# Reshaping a minibinder against glutathione S-transferase

The binder covers a patch near the C-terminus of a glutathione S-transferase from Gammaproteobacteria, made up mainly of an extended strand and its flanking loops. Nothing here is measured: structures and outcomes alike are computed predictions.

Target sequence: MQKPLLIIGNRNYSSWSLRAWLLLKAFNVDFDEQLVELFHPSARPTLEAHSPTGKVPILVYGEDNNKVTVWDTLAIAMHVNEYFTDIDIWTGIDKSNAEKRHNSQSRINSAYCQSIVAEMHSGLTGIRNEMPMNIRATAKIQPSSACLADITRIEDIFADCLKNCSADSFLFGDFTAADVFFAPVVLRLQTYADTSNITLQPLTKQYCQTMLNHPHIQAWQQSALTETRTIEEDEAGEILSVVGVLANK

Starting binder, 64 residues: MSEREKRLLELQEQVLEVLRDIYPEDEAEVLEQISDDTQIARAGDKIFKSEVSEDGIYKFIRIR

Each step changes the template, meaning the best design so far, and is judged against it.

## Q14M+F60Y

Binder Q14, in helix 1, rests against target L246, while F60, in strand 4, shares a backbone hydrogen bond with target V242. What would you expect from Q14M+F60Y?

Expect much weaker binding; the template stays. The variant has no reliable placement on the target. Either the lost amide or the added hydroxyl could be responsible.

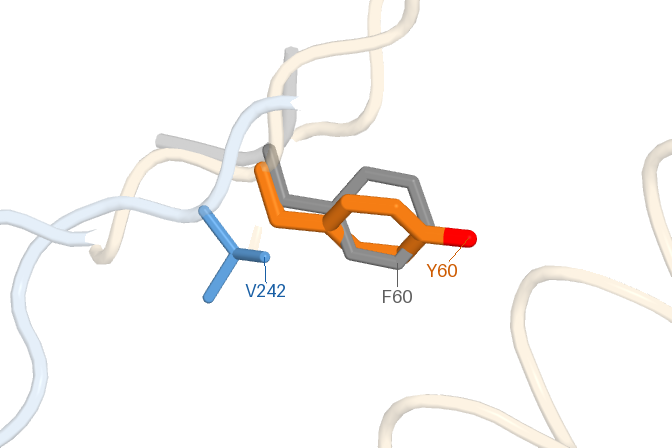
F60Y beside target V242, with the old side chain gray, the new one orange and the target's residues blue. These views use one predicted model apiece and draw its polar contacts as dashes; the discussion ignores those that don't recur across predictions.

## L11N+R62E

Binder L11, in helix 1, grazes target L246. R62, in strand 4, lies against target L240 and pairs with its backbone. Is L11N+R62E better than the template, worse or the same?

Far worse, by prediction, and it is dropped. No convincing complex forms in the model. Putting a polar group in place of leucine and reversing a charge are both plausible causes.

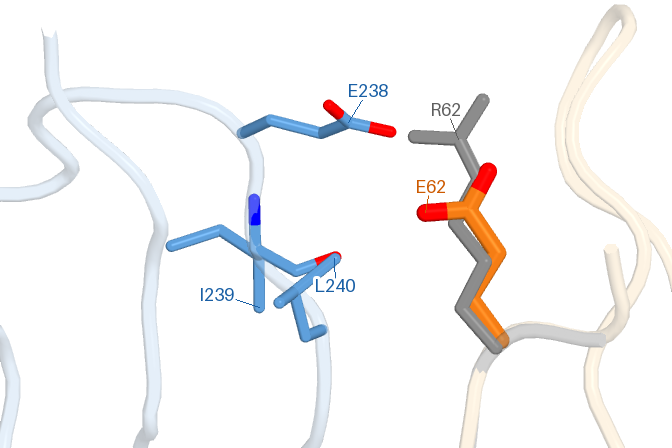
R62E near target E238, I239 and L240.

## R62E

Binder R62 meets target L240 through both packing and a backbone bond. How does R62E alone affect affinity?

Predicted affinity decreases, so arginine stays. E62 keeps the backbone bond but loses the packing and brings a negative charge close to target E238, which probably repels it. The larger loss in the previous step suggests that L11N does harm of its own.

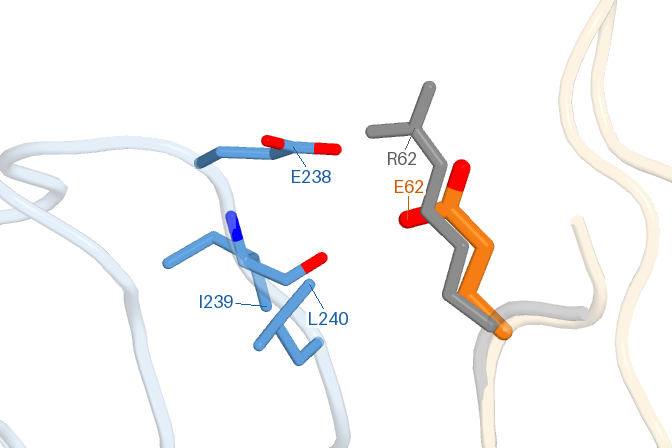
R62E with target E238, I239 and L240.

## Y23D+G56W

Binder Y23, in a loop, brushes target I239, and G56, in strand 4, bonds backbone to backbone with target L246. Would Y23D+G56W give you a better binder?

No, a much worse one is predicted, with no dependable binding position, and the template stands. Tryptophan may crowd the strand pairing, or aspartate may sit poorly beside hydrophobic I239.

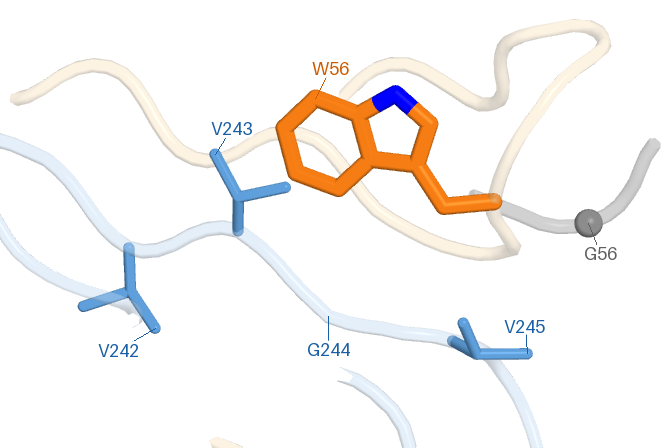
G56W laid onto the template's pose, beside target V242 through V245.

## L11M+F60H

Binder L11 lightly touches target L246, and F60 pairs with the backbone of target V242. Does L11M+F60H bind more tightly than the template?

No; modelled binding is far weaker, and neither change is kept. The variant's position is too uncertain to yield contacts. Histidine may be too polar to stand in for phenylalanine, though methionine could also contribute.

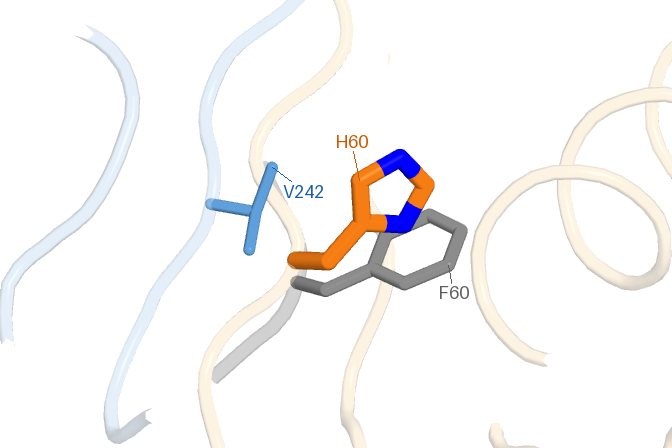
F60H next to target V242.

## Y58F

Binder Y58, in strand 4, lies along target V242 through L246 and makes a backbone bond with G244. What would you expect if Y58F removed its hydroxyl?

Expect roughly unchanged binding, which leaves tyrosine in place. F58 keeps the backbone bond but not the broad packing. Binder V52 and G56 lose their hold on target L246, as does K59 on target V243, while binder V18 settles against target G244 and L246. The new helix contacts may offset the losses along the strands.

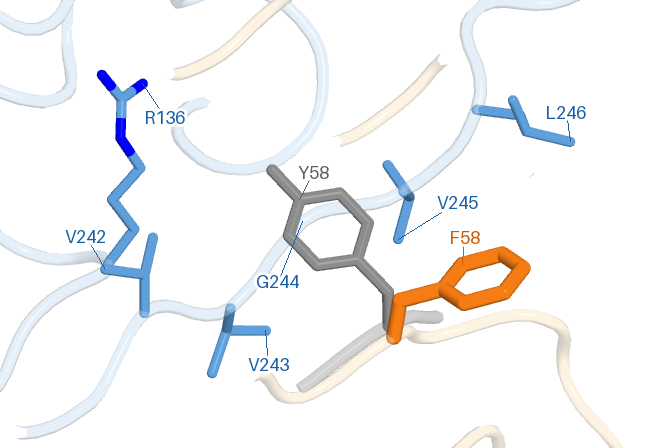
Y58F with target R136 and V242 through L246.

## Y23R

The binder's loop residue Y23 makes only glancing contact with target I239. Is Y23R better, worse or the same?

Far worse in the prediction, with no trustworthy bound arrangement, so it is discarded. Such a light contact does not explain so large a loss. Since both variants with a charged residue here fare badly, the tyrosine may support the binder's own fold.

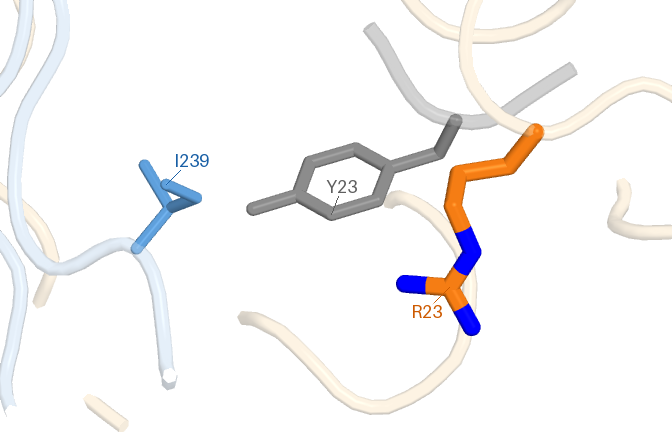
Y23R laid onto the template's pose, near target I239.

## E10T

Binder E10, in helix 1, has no lasting contact with the target. What does E10T do to affinity?

Computed affinity increases, and E10T enters the template. T10 has no lasting contact either, so the interface offers no direct explanation. Removing a negative charge from a glutamate-rich helix may help indirectly.

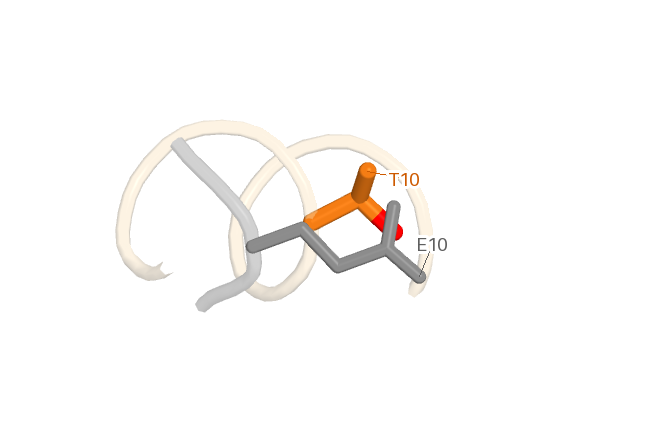
E10T, with no target residue close enough to be drawn.

## Y58K+R62W

Binder Y58 covers target V242 through L246 and pairs with G244, while R62 packs and pairs with target L240. Would Y58K+R62W improve on the template?

No, it is predicted to be far worse and is set aside. The model cannot place it with confidence. Trading an aromatic ring for a charge on a nonpolar stretch is a likely cost, although the bulk of W62 may matter too.

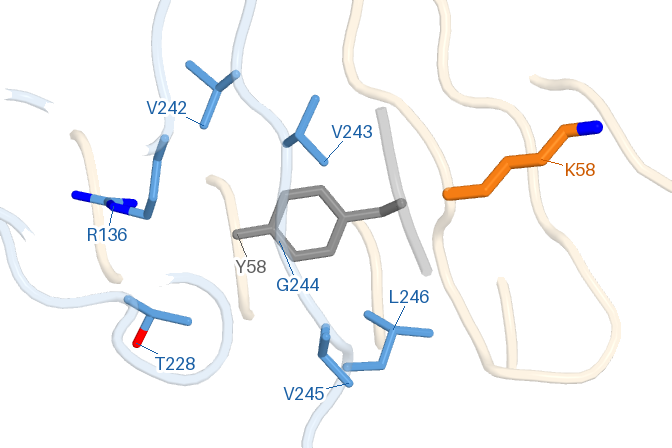
Y58K laid onto the template's pose, with target R136, T228 and V242 through L246.

## F48W+I61T

Binder F48, in strand 3, makes no consistent target contact, and I61, in strand 4, skims target L240 and S241. Does F48W+I61T bind more tightly?

Yes, tighter binding is predicted, and both changes join E10T in the template. W48 now presses against target I239, while T61 skims the same residues as before. The larger ring reaching a hydrophobic side chain is a plausible reason, but neither change is tested alone.

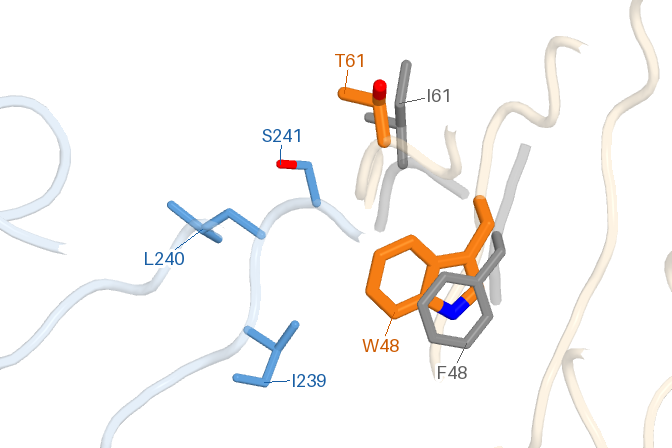
F48W+I61T beside target I239, L240 and S241.

## F60L

Binder F60 holds target V242 through a backbone hydrogen bond. What would you expect from F60L?

Expect about the same binding, so the template keeps F60. Leucine makes the same bond, which suggests that a nonpolar side chain can serve here without an aromatic ring.

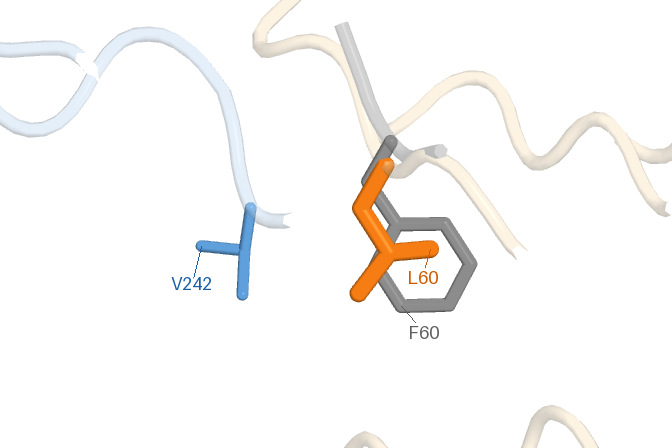
F60L next to target V242.

## D21N+Y58F+R62K

Binder D21, in helix 1, grazes target T228 and R229. In this template, Y58 adds a hydrogen bond with target R136 to its strand contacts, and R62 still engages target L240. Is D21N+Y58F+R62K better, worse or the same?

Worse, as modelled, and the template holds. N21 rests on target T228, and K62 keeps the L240 contacts while forming a salt bridge with target E238. F58 retains only its backbone bond. Again binder V18 gains packing while V52 and K59 lose theirs. Y58F may cost more now that there is an R136 bond to lose, but the three changes are not separated.

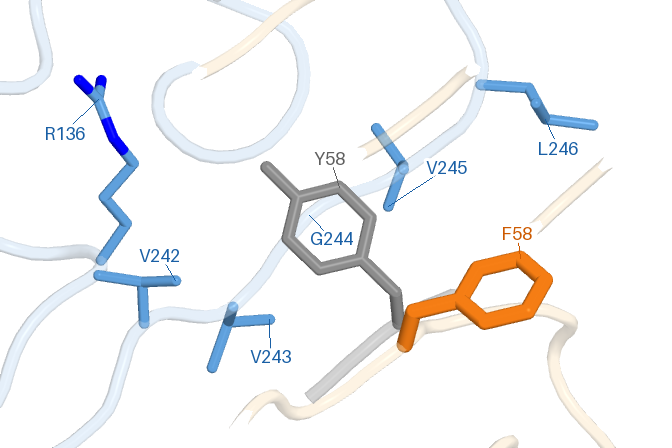
Y58F beside target R136 and V242 through L246.

## D21S+I57K+F60W

Binder D21 brushes target T228 and R229, I57 in strand 4 brushes target V243 through V245, and F60 pairs with target V242. How does D21S+I57K+F60W affect affinity?

Predicted affinity falls sharply, and the changes are dropped. S21 and K57 still touch the target only lightly, and W60 keeps the backbone bond, so the contacts leave the loss unexplained. Added bulk or charge might unsettle strand 4.

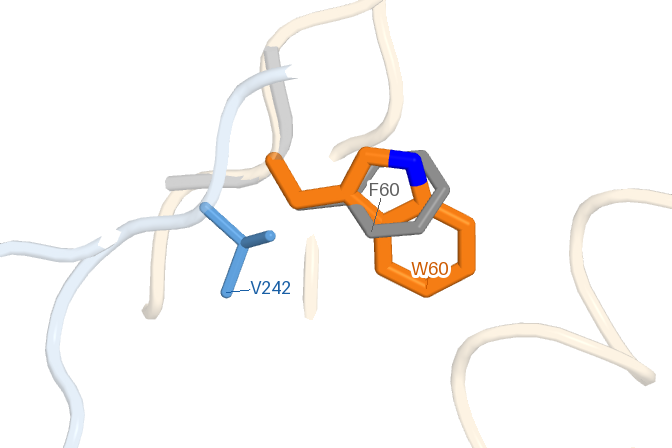
F60W next to target V242.

## E17T+K59A

Binder E17, in helix 1, has no persistent target contact, whereas K59, in strand 4, leans on target V243. Would E17T+K59A give you a better binder?

No, a worse one is predicted, and the template is unchanged. T17 also lacks a persistent contact, and A59 only just reaches target V242 and V243. Alanine is probably too short to replace lysine's packing, though threonine may also weaken the helix.

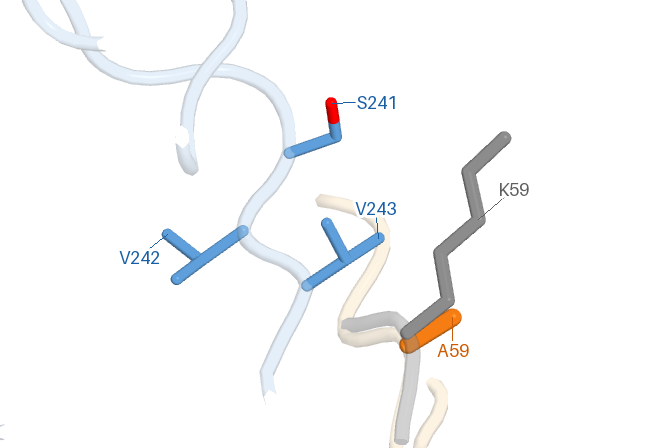
K59A with target S241, V242 and V243.

## R62F

Binder R62 lies against target L240 and bonds to its backbone. Does the R62F variant bind more tightly?

No, computed binding is essentially unchanged, and R62 remains. Phenylalanine preserves both contacts. Packing against L240 therefore seems sufficient here, even without a positive charge.

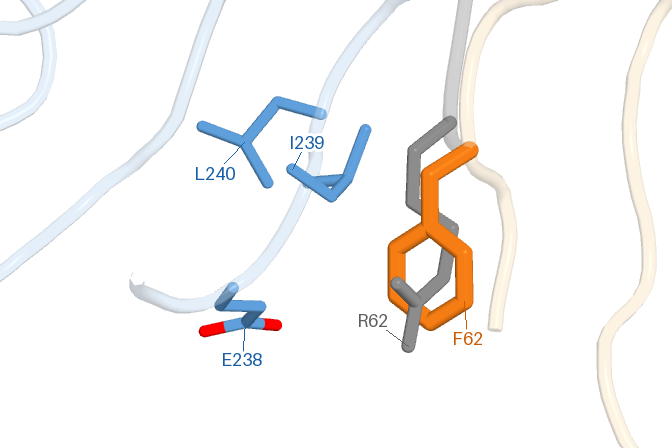
R62F near target E238, I239 and L240.

## Y58Q+F60S+R62H

Binder Y58, F60 and R62 pair with the backbones of target G244, V242 and L240. Y58 also packs along that strand and bonds to target R136, and R62 rests on L240. What would you expect from Y58Q+F60S+R62H?

Expect far weaker binding; the template stays. No well-defined complex emerges. Alternate residues share one face of a strand, so these changes together probably strip away packing that supports the backbone pairing.

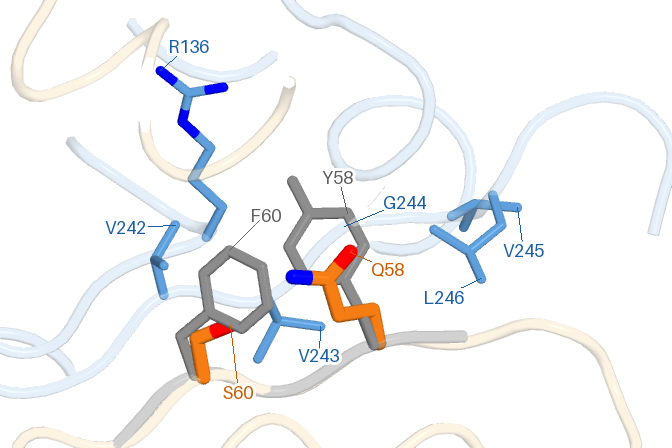
Y58Q+F60S with target R136 and V242 through L246.

## E17Q+R62K

Binder E17 has no regular partner on the target, while R62 packs and pairs with target L240. Is E17Q+R62K better, worse or the same?

About the same, by prediction, so it is not adopted. Q17 finds no partner either. K62 keeps the L240 contacts and adds a salt bridge to target E238. Charge pairs exposed to water often contribute little, which may be the case here.

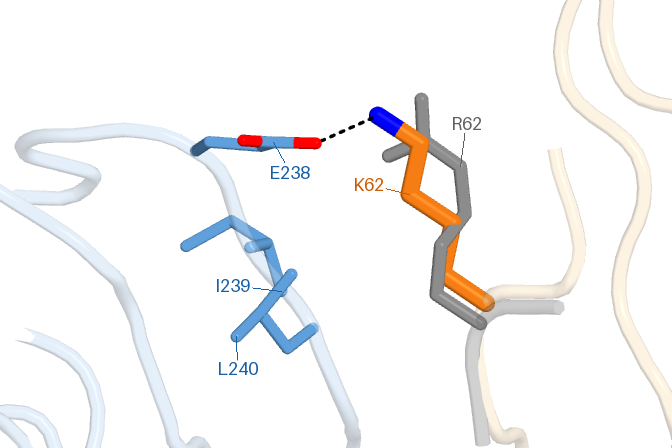
R62K near target E238, I239 and L240.

## D21N+K59E+F60L

Binder D21 lightly touches target T228 and R229, K59 rests on target V243, and F60 pairs with target V242. What is the effect of D21N+K59E+F60L on affinity?

Predicted affinity increases, and all three changes enter the template. N21 packs against target T230, E59 keeps the V243 contact, and L60 keeps the backbone bond. In helix 1, binder R7 and L11 now meet target L246 and T10 meets target A247, although binder Y58 leaves V243. Closer engagement of the helix may explain the gain. F60L alone is neutral, which points to the other changes or to the combination.

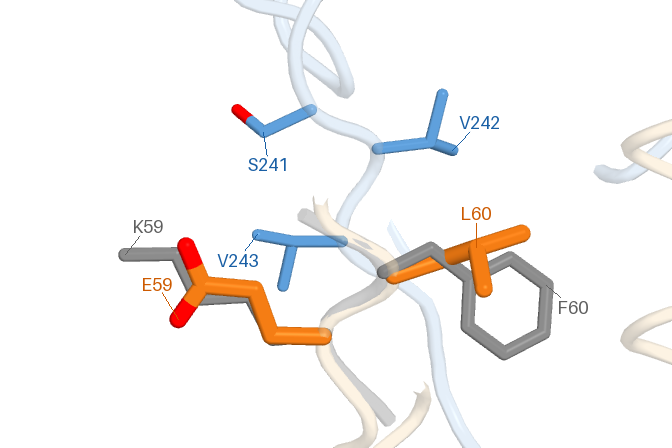
K59E+F60L beside target S241, V242 and V243.

## E10T+D21N+F48W+K59E+F60L+I61T

The best design overall carries these six changes and is predicted to bind far better than the starting binder.

Final sequence: MSEREKRLLTLQEQVLEVLRNIYPEDEAEVLEQISDDTQIARAGDKIWKSEVSEDGIYELTRIR

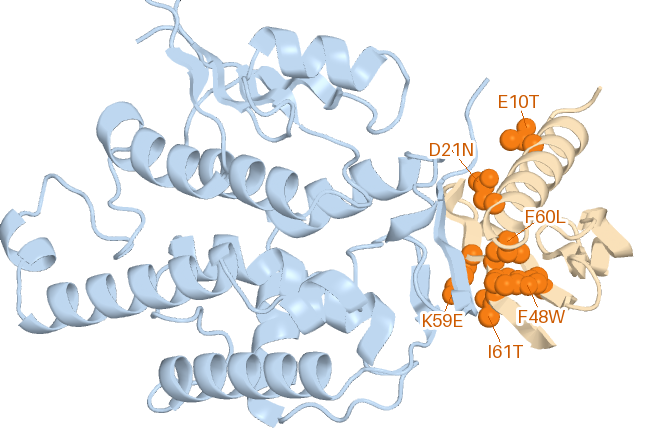
The whole final complex, with the target pale blue, the binder pale orange and the side chains that differ from the start shown as orange spheres.

## What this target wants from a binder

The predictions favor a strand that pairs with the target's own: binder G56, Y58, L60 and R62 make backbone bonds to target L246, G244, V242 and L240, respectively. Tyrosine is the safest choice at 58, where it packs more broadly than phenylalanine. Position 59 appears to need enough length to reach target V243, with either charge accepted. Position 60 suits leucine or phenylalanine, and 62 accepts arginine, lysine or phenylalanine, all of which lie against target L240.

They also favor packing at both ends of that pairing. Binder W48 and I22 cover target I239. Binder R7, T10, L11 and Q14 gather around target L246, with the amide of Q14 bonding to the backbone of target V245 and A247.

The clearest things to avoid are glutamate at binder position 62, close to target E238, and arginine in place of Y23, since each is predicted to weaken binding by itself. The predictions also disfavor tryptophan at 56, lysine or glutamine at 58, alanine at 59, polar or larger residues at 60, and the replacements tried for L11 and Q14, although those warnings come from combined changes and are less certain.